Scientist: The target is a DUF6894 domain-containing protein from Methylobacterium: MPRYFFHTRIGADTITDPTGTELRDADHAWDVARDTAQAAMQAETASRLLGAVLVVTDAEGEVVLEFPFAEAVTLAPDSDETVH

The starting binder is this nanobody: QLQLVESGGGLVQPGGSLRLSCEASGFISSIGLTYWYRQAPGKQRELVAFILIGGFTNYADSVKGRFTISRDNAKNTVYLQMNSLRPEDTAIYYCVTTAYERGRIVKYWGKGTPVTVSS

The two are predicted to dock like this:
Amino acid sequence: MPRYFFHTRIGADTITDPTGTELRDADHAWDVARDTAQAAMQAETASRLLGAVLVVTDAEGEVVLEFPFAEAVTLAPDSDETVH
Amino acid sequence: QLQLVESGGGLVQPGGSLRLSCEASGFISSIGLTYWYRQAPGKQRELVAFILIGGFTNYADSVKGRFTISRDNAKNTVYLQMNSLRPEDTAIYYCVTTAYERGRIVKYWGKGTPVTVSS
């Protein structure tokens, strides 16, 4: 299984993933990035992550995807389900 | 099916330390985020700390500087080191992990491990 590395970029700082995770494919990596961001943005720390980005690379260092944490806030399904 | 087992809770005096463990076992397809929550009797559940798949950590202000979350990927275990414990840290502590099942986000909760800080 391919290995993907989930780095977190905040401004000029990057917290690098030293280990990586074996995932099925890039679609799986996308789902993990989205869900990680959604879960993190549901926590009280949302303001700390509004400017942060998950940057996912493969084992050769090629960027596979970038997921801004702020996009997880706009994907919250509750606003559609509670309309009155 | 993912299973989470918490351990390390107990009774400790103020100023003491405990180390909680959350071990994941069973079928593990992906783990994007692990959190520790706590809930004291009659209170709302409170987020304590989280660690992202890539190692980014964050803490509630009430525990910052006293608690440290960490992960050992070889053991599929997340730790919460709790130092300088106070009576207000008394709660049941739960670990929670996100995983994918059939294209959906599923949260798995541990059963909880009680922590009592008392003289």

How does it sit?

Colleague: All structures and binding effects here are inferred by computation, not observed. Numbering runs sequentially along each chain, without an antibody scheme.

The binder's CDR2 covers a largely hydrophobic patch: Leu52 meets target Phe69, Ile53 meets target Phe6 and Thr21, and Phe56 meets target Thr8, Ile10 and Leu49. In CDR1, Leu33 rests on target Ala39, while Tyr100 and Ile105 of CDR3 lie against the same helix around target Asp35.

Scientist: What does S30Q do in CDR1?

Colleague: Computed binding holds level. Ser30 only grazes target Leu23, His28 and Val32. Glutamine settles against His28, but brings no net benefit, so the starting design remains the current lead.

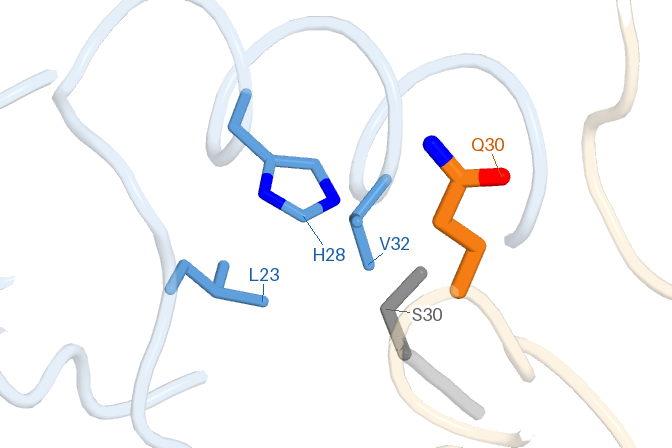
S30Q is shown with the old side chain gray, the new one orange, and target Leu23, His28 and Val32 blue. In every panel, a dashed line is a polar contact in that particular model; the text follows the consensus of the predictions, so the two can differ.

Scientist: And G32L?

Colleague: Computed binding goes up, and this variant becomes the current lead. Glycine hardly reaches target Thr36, whereas leucine lies against both Asp35 and Thr36, probably filling empty space beside the helix.

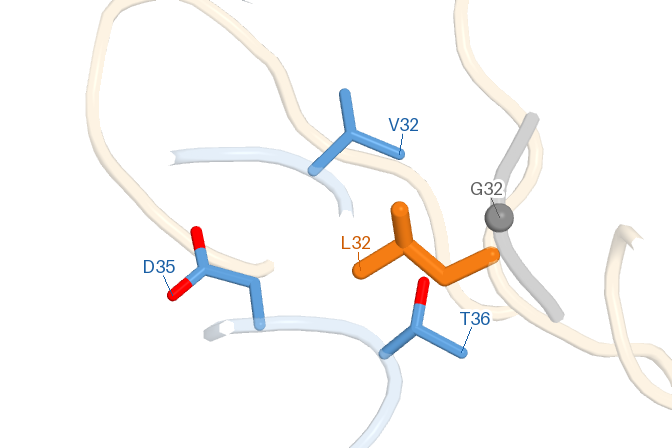
G32L is shown with target Val32, Asp35 and Thr36.

Scientist: What about G54E, N58L and Y108H together?

Colleague: Computed binding goes down sharply, and the variant cannot be placed reliably. In the current lead, Gly54 sits close to target Phe6 and the Thr16 to Pro18 loop, Asn58 hydrogen-bonds to target Glu44 and Arg48, and Tyr108 has no lasting contact. Glutamate might repel Asp17, and leucine cannot make those hydrogen bonds, but the effects cannot be separated.

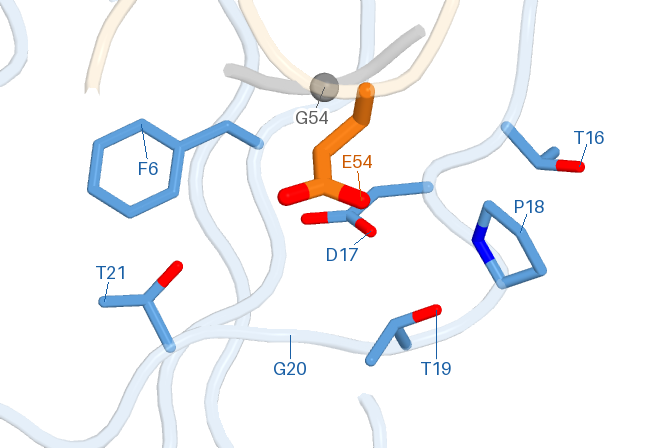
G54E is overlaid on the earlier pose, near target Phe6 and Thr16 through Thr21.

Scientist: How does L52H fare?

Colleague: It sends computed binding far down. Leu52 nestles against target Thr36 and Phe69, while the histidine variant has no dependable pose. A polar ring seems poorly suited to this greasy spot.

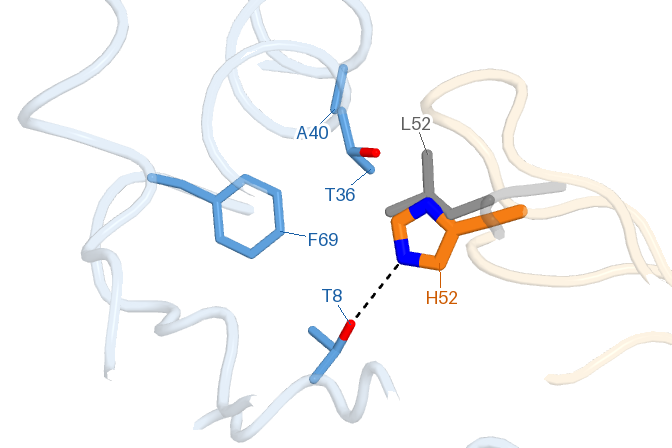
L52H is shown among target Thr8, Thr36, Ala40 and Phe69.

Scientist: What happens with S30I?

Colleague: Computed binding goes up a lot, so S30I joins G32L in the current lead. Isoleucine presses against target Leu23, which serine only brushes. Since glutamine gives no gain here, a hydrophobic side chain appears to matter more than added size alone.

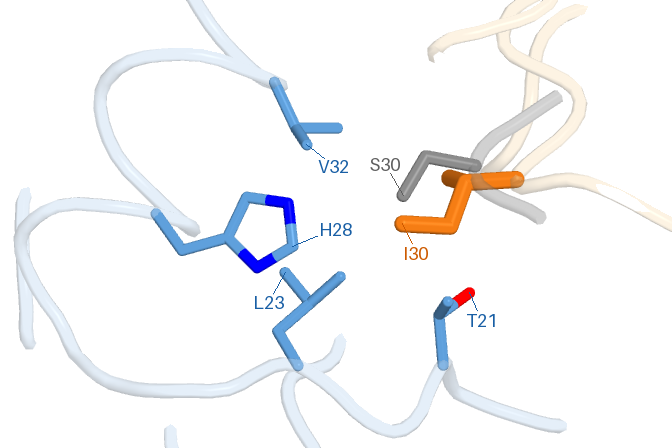
S30I is shown beside target Thr21, Leu23, His28 and Val32.

Scientist: And the combination of L33I, L52K and T98M?

Colleague: Computed binding goes down steeply, with no trustworthy pose. Beforehand, Leu33 rests on target Ala39, Thr98 skims that same residue, and Leu52 contacts target Thr36, Ala40 and Phe69. Burying lysine's charge is a plausible cause, consistent with L52H, though the other mutations may contribute.

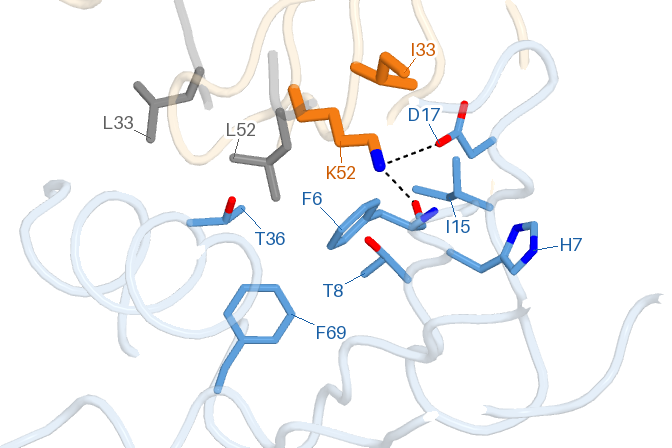
L52K and L33I are shown with target residues including Phe6, Thr8, Thr36 and Phe69.

Scientist: What does G54Y do?

Colleague: Computed binding again goes far down. Glycine lies just beside target Phe6 and the loop around Asp17; with tyrosine, the binder's placement is uncertain. Both variants that replace this glycine fare badly, suggesting little room for a large side chain.

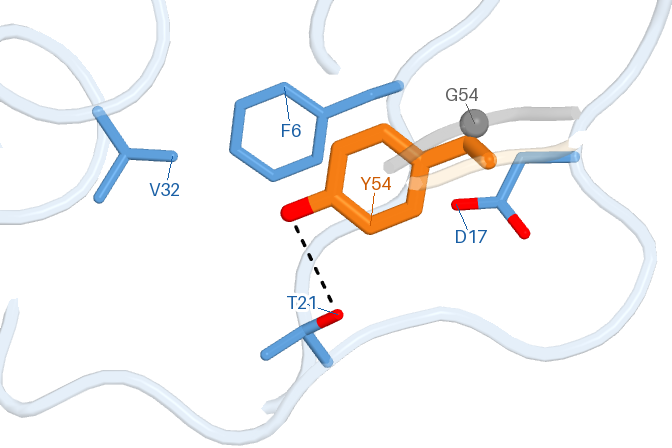
G54Y is shown with target Phe6, Asp17, Thr21 and Val32.

Scientist: And I53V?

Colleague: Computed binding goes down by a wide margin. Valine, one carbon smaller, keeps the contact with target Phe6 but loses Thr21, so it may underfill the site. A new salt bridge between binder Lys107 and target Glu81 does not compensate.

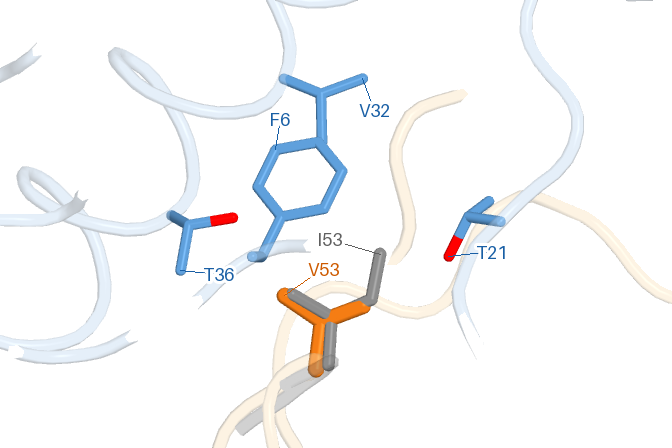
I53V is shown among target Phe6, Thr21, Val32 and Thr36.

Scientist: In CDR3, what about I105L?

Colleague: Computed binding is essentially unchanged. Either isomer leans on target Asp35. Binder Tyr100 adds a hydrogen bond to that aspartate without evident benefit, and the mutation is not kept.

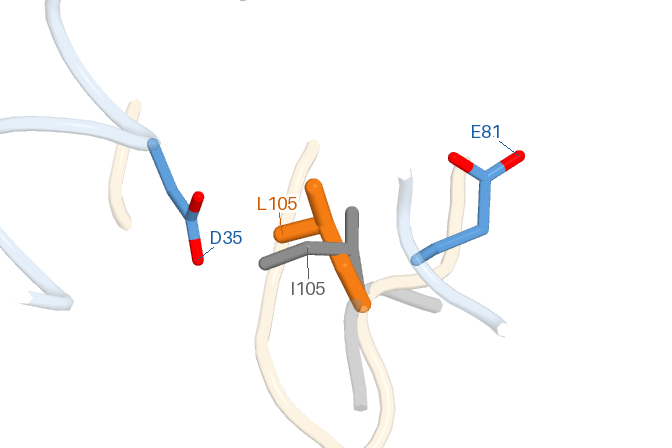
I105L is shown near target Asp35 and Glu81.

Scientist: How does F50G compare?

Colleague: Computed binding stays about the same, and the current lead stands. The ring's contacts with target Ala43 and Glu44 disappear, as do hydrogen bonds from binder Asn58 and Asn73. New contacts from binder Thr98 and Tyr100 may offset this, or the ring may contribute little.

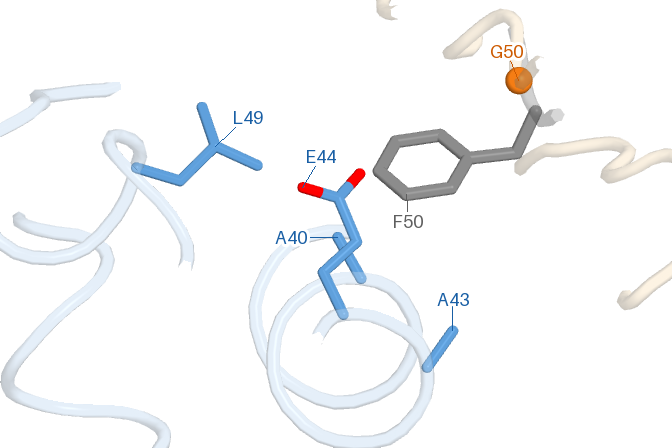
F50G is shown with target Ala40, Ala43, Glu44 and Leu49.

Scientist: What about L32F?

Colleague: That takes computed binding down. Phenylalanine retains leucine's contacts with target Asp35 and Thr36 and adds target Val32, so contacts alone don't explain the drop. The rigid ring may fit the helix less comfortably.

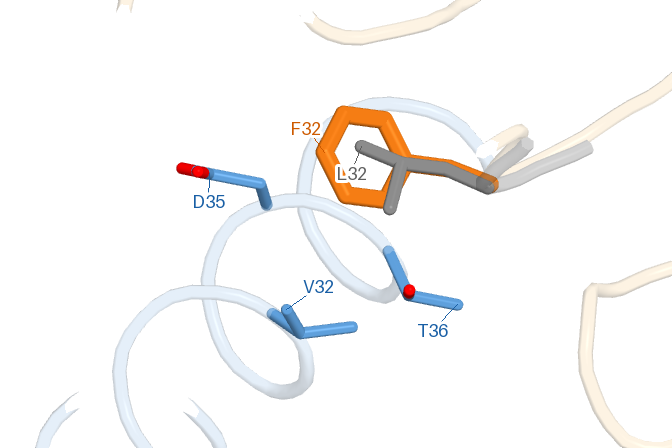
L32F is shown beside target Val32, Asp35 and Thr36.

Scientist: And F56Y, Y100I and I105R together?

Colleague: Computed binding goes up, and all three enter the current lead. Tyr56 keeps phenylalanine's contacts with target Thr8, Ile10, Ile15 and Leu49, though not Arg48. Position 100 moves from target His28 and Asp31 to Asp35. Where Ile105 leaned on Asp35, arginine hydrogen-bonds to target Gln38 and Gln42, whose amides suit a long polar donor.

The pose also shifts. Binder Arg45 gains a salt bridge to target Glu44, and binder Tyr35 and Phe50 meet target Thr45. Meanwhile, binder Ile30 leaves target Leu23, and binder Asn73 loses its hydrogen bond to target Thr19. No single mutation can take the credit.

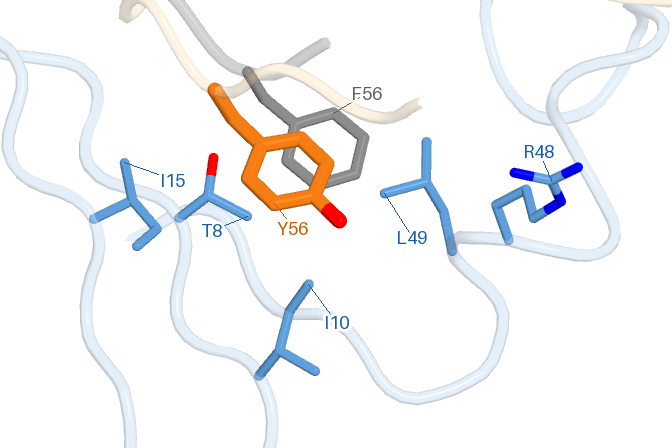
F56Y is shown among target Thr8, Ile10, Ile15, Arg48 and Leu49.

Scientist: What does L33P do?

Colleague: Computed binding goes down heavily. Leucine covers target Ala39 and Ala40, whereas proline makes no consistent contact. Neighbouring binder Leu32 also loses target Asp35 and Thr36, and binder Tyr35 loses target Ala43, suggesting that proline's constrained backbone disturbs CDR1.

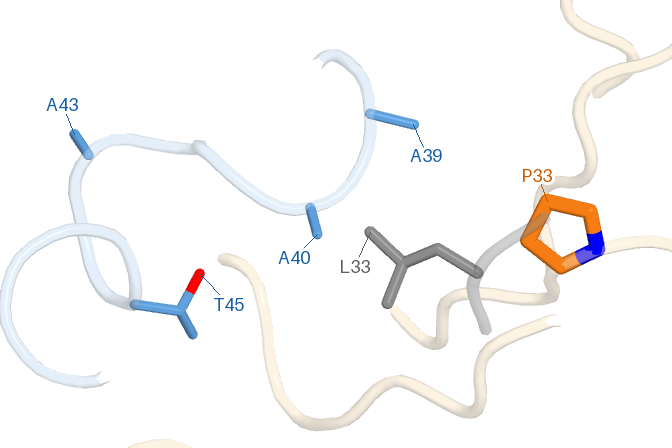
L33P is shown with target Ala39, Ala40, Ala43 and Thr45.

Scientist: And K107E?

Colleague: Computed binding hardly moves, so lysine stays. It only skirts target Gln42, Asp80, Val83 and His84, and glutamate finds no stable partner. Charge seems to matter little at this edge.

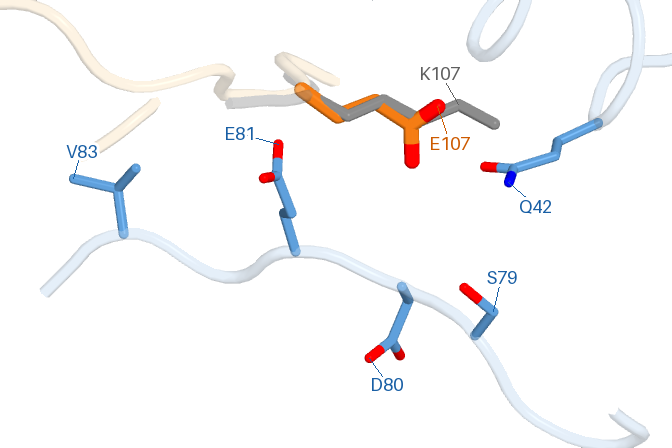
K107E is shown near target Gln42, Ser79, Asp80, Glu81 and Val83.

Scientist: How about L33Q?

Colleague: Computed binding goes down. Glutamine still covers target Ala39 and Ala40 and adds a hydrogen bond to the backbone of target Thr36. That may not repay the cost of taking an amide out of water. Elsewhere, the salt bridge to target Glu44 is lost, and binder Leu52 parts from target Leu49.

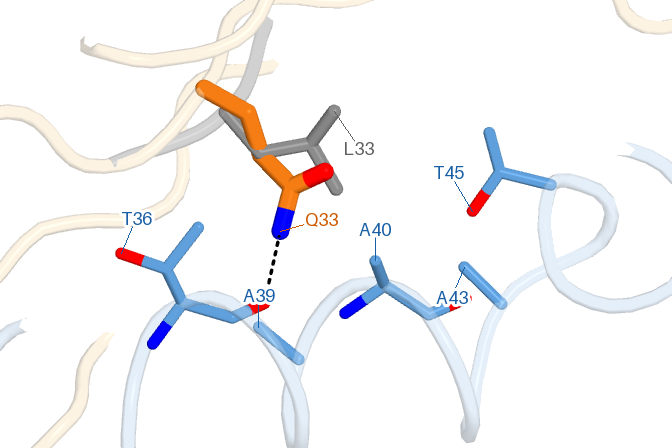
L33Q is shown with target Thr36, Ala39, Ala40, Ala43 and Thr45.

Scientist: What happens with I53L?

Colleague: Computed binding is about level, and isoleucine stays. In this pose it touches target Phe6 and Thr36; leucine keeps only Phe6, while binder Tyr35 gains target Glu44. Set beside valine, this suggests that size matters more than branching, although I53V is made on an earlier lead.

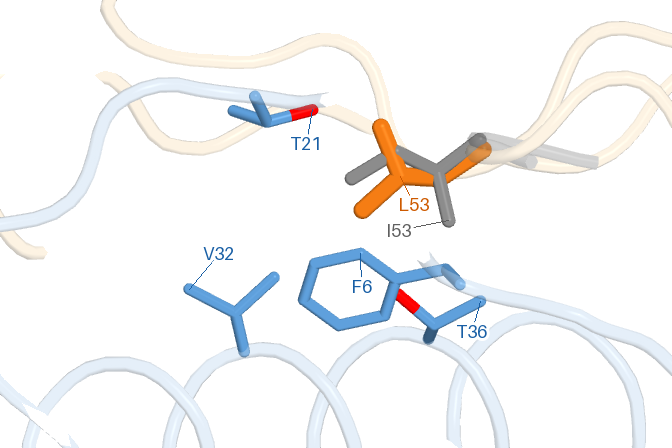
I53L is shown among target Phe6, Thr21, Val32 and Thr36.

Scientist: Which design is best overall?

Colleague: The one carrying S30I, G32L, F56Y, Y100I and I105R. Its computed binding is far above the start's, and its interface is confidently predicted.

Its sequence is: QLQLVESGGGLVQPGGSLRLSCEASGFISIILLTYWYRQAPGKQRELVAFILIGGYTNYADSVKGRFTISRDNAKNTVYLQMNSLRPEDTAIYYCVTTAIERGRRVKYWGKGTPVTVSS

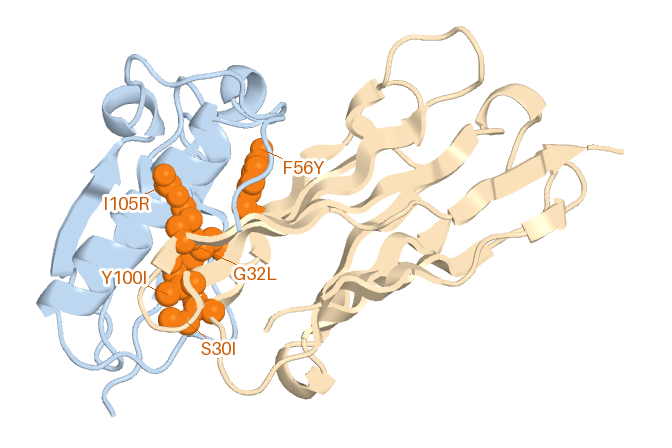
The final complex shows the target in pale blue and the binder in pale orange, with side chains that differ from the start as orange spheres.

Scientist: So what does this target want from a binder?

Colleague: The predictions favor aliphatic side chains in CDR1: isoleucine at 30, and leucines at 32 and 33 along the target helix from Asp35 to Ala40. In CDR2, they favor Leu52 against target Phe69, isoleucine or leucine at 53 against target Phe6, and glycine at 54. Tyr56, Ile100 and Arg105 are favored as a set, providing a ring over target Ile10, Ile15 and Leu49, contact with target Asp35, and hydrogen bonds to target Gln38 and Gln42. Binder Arg45 and Asn58 add polar links to target Glu44 and Arg48, respectively.

The predictions argue against polar residues at binder positions 33 and 52, proline at 33, phenylalanine at 32, valine at 53 and bulk at 54. Positions 50 and 107 tolerate the mutations tried.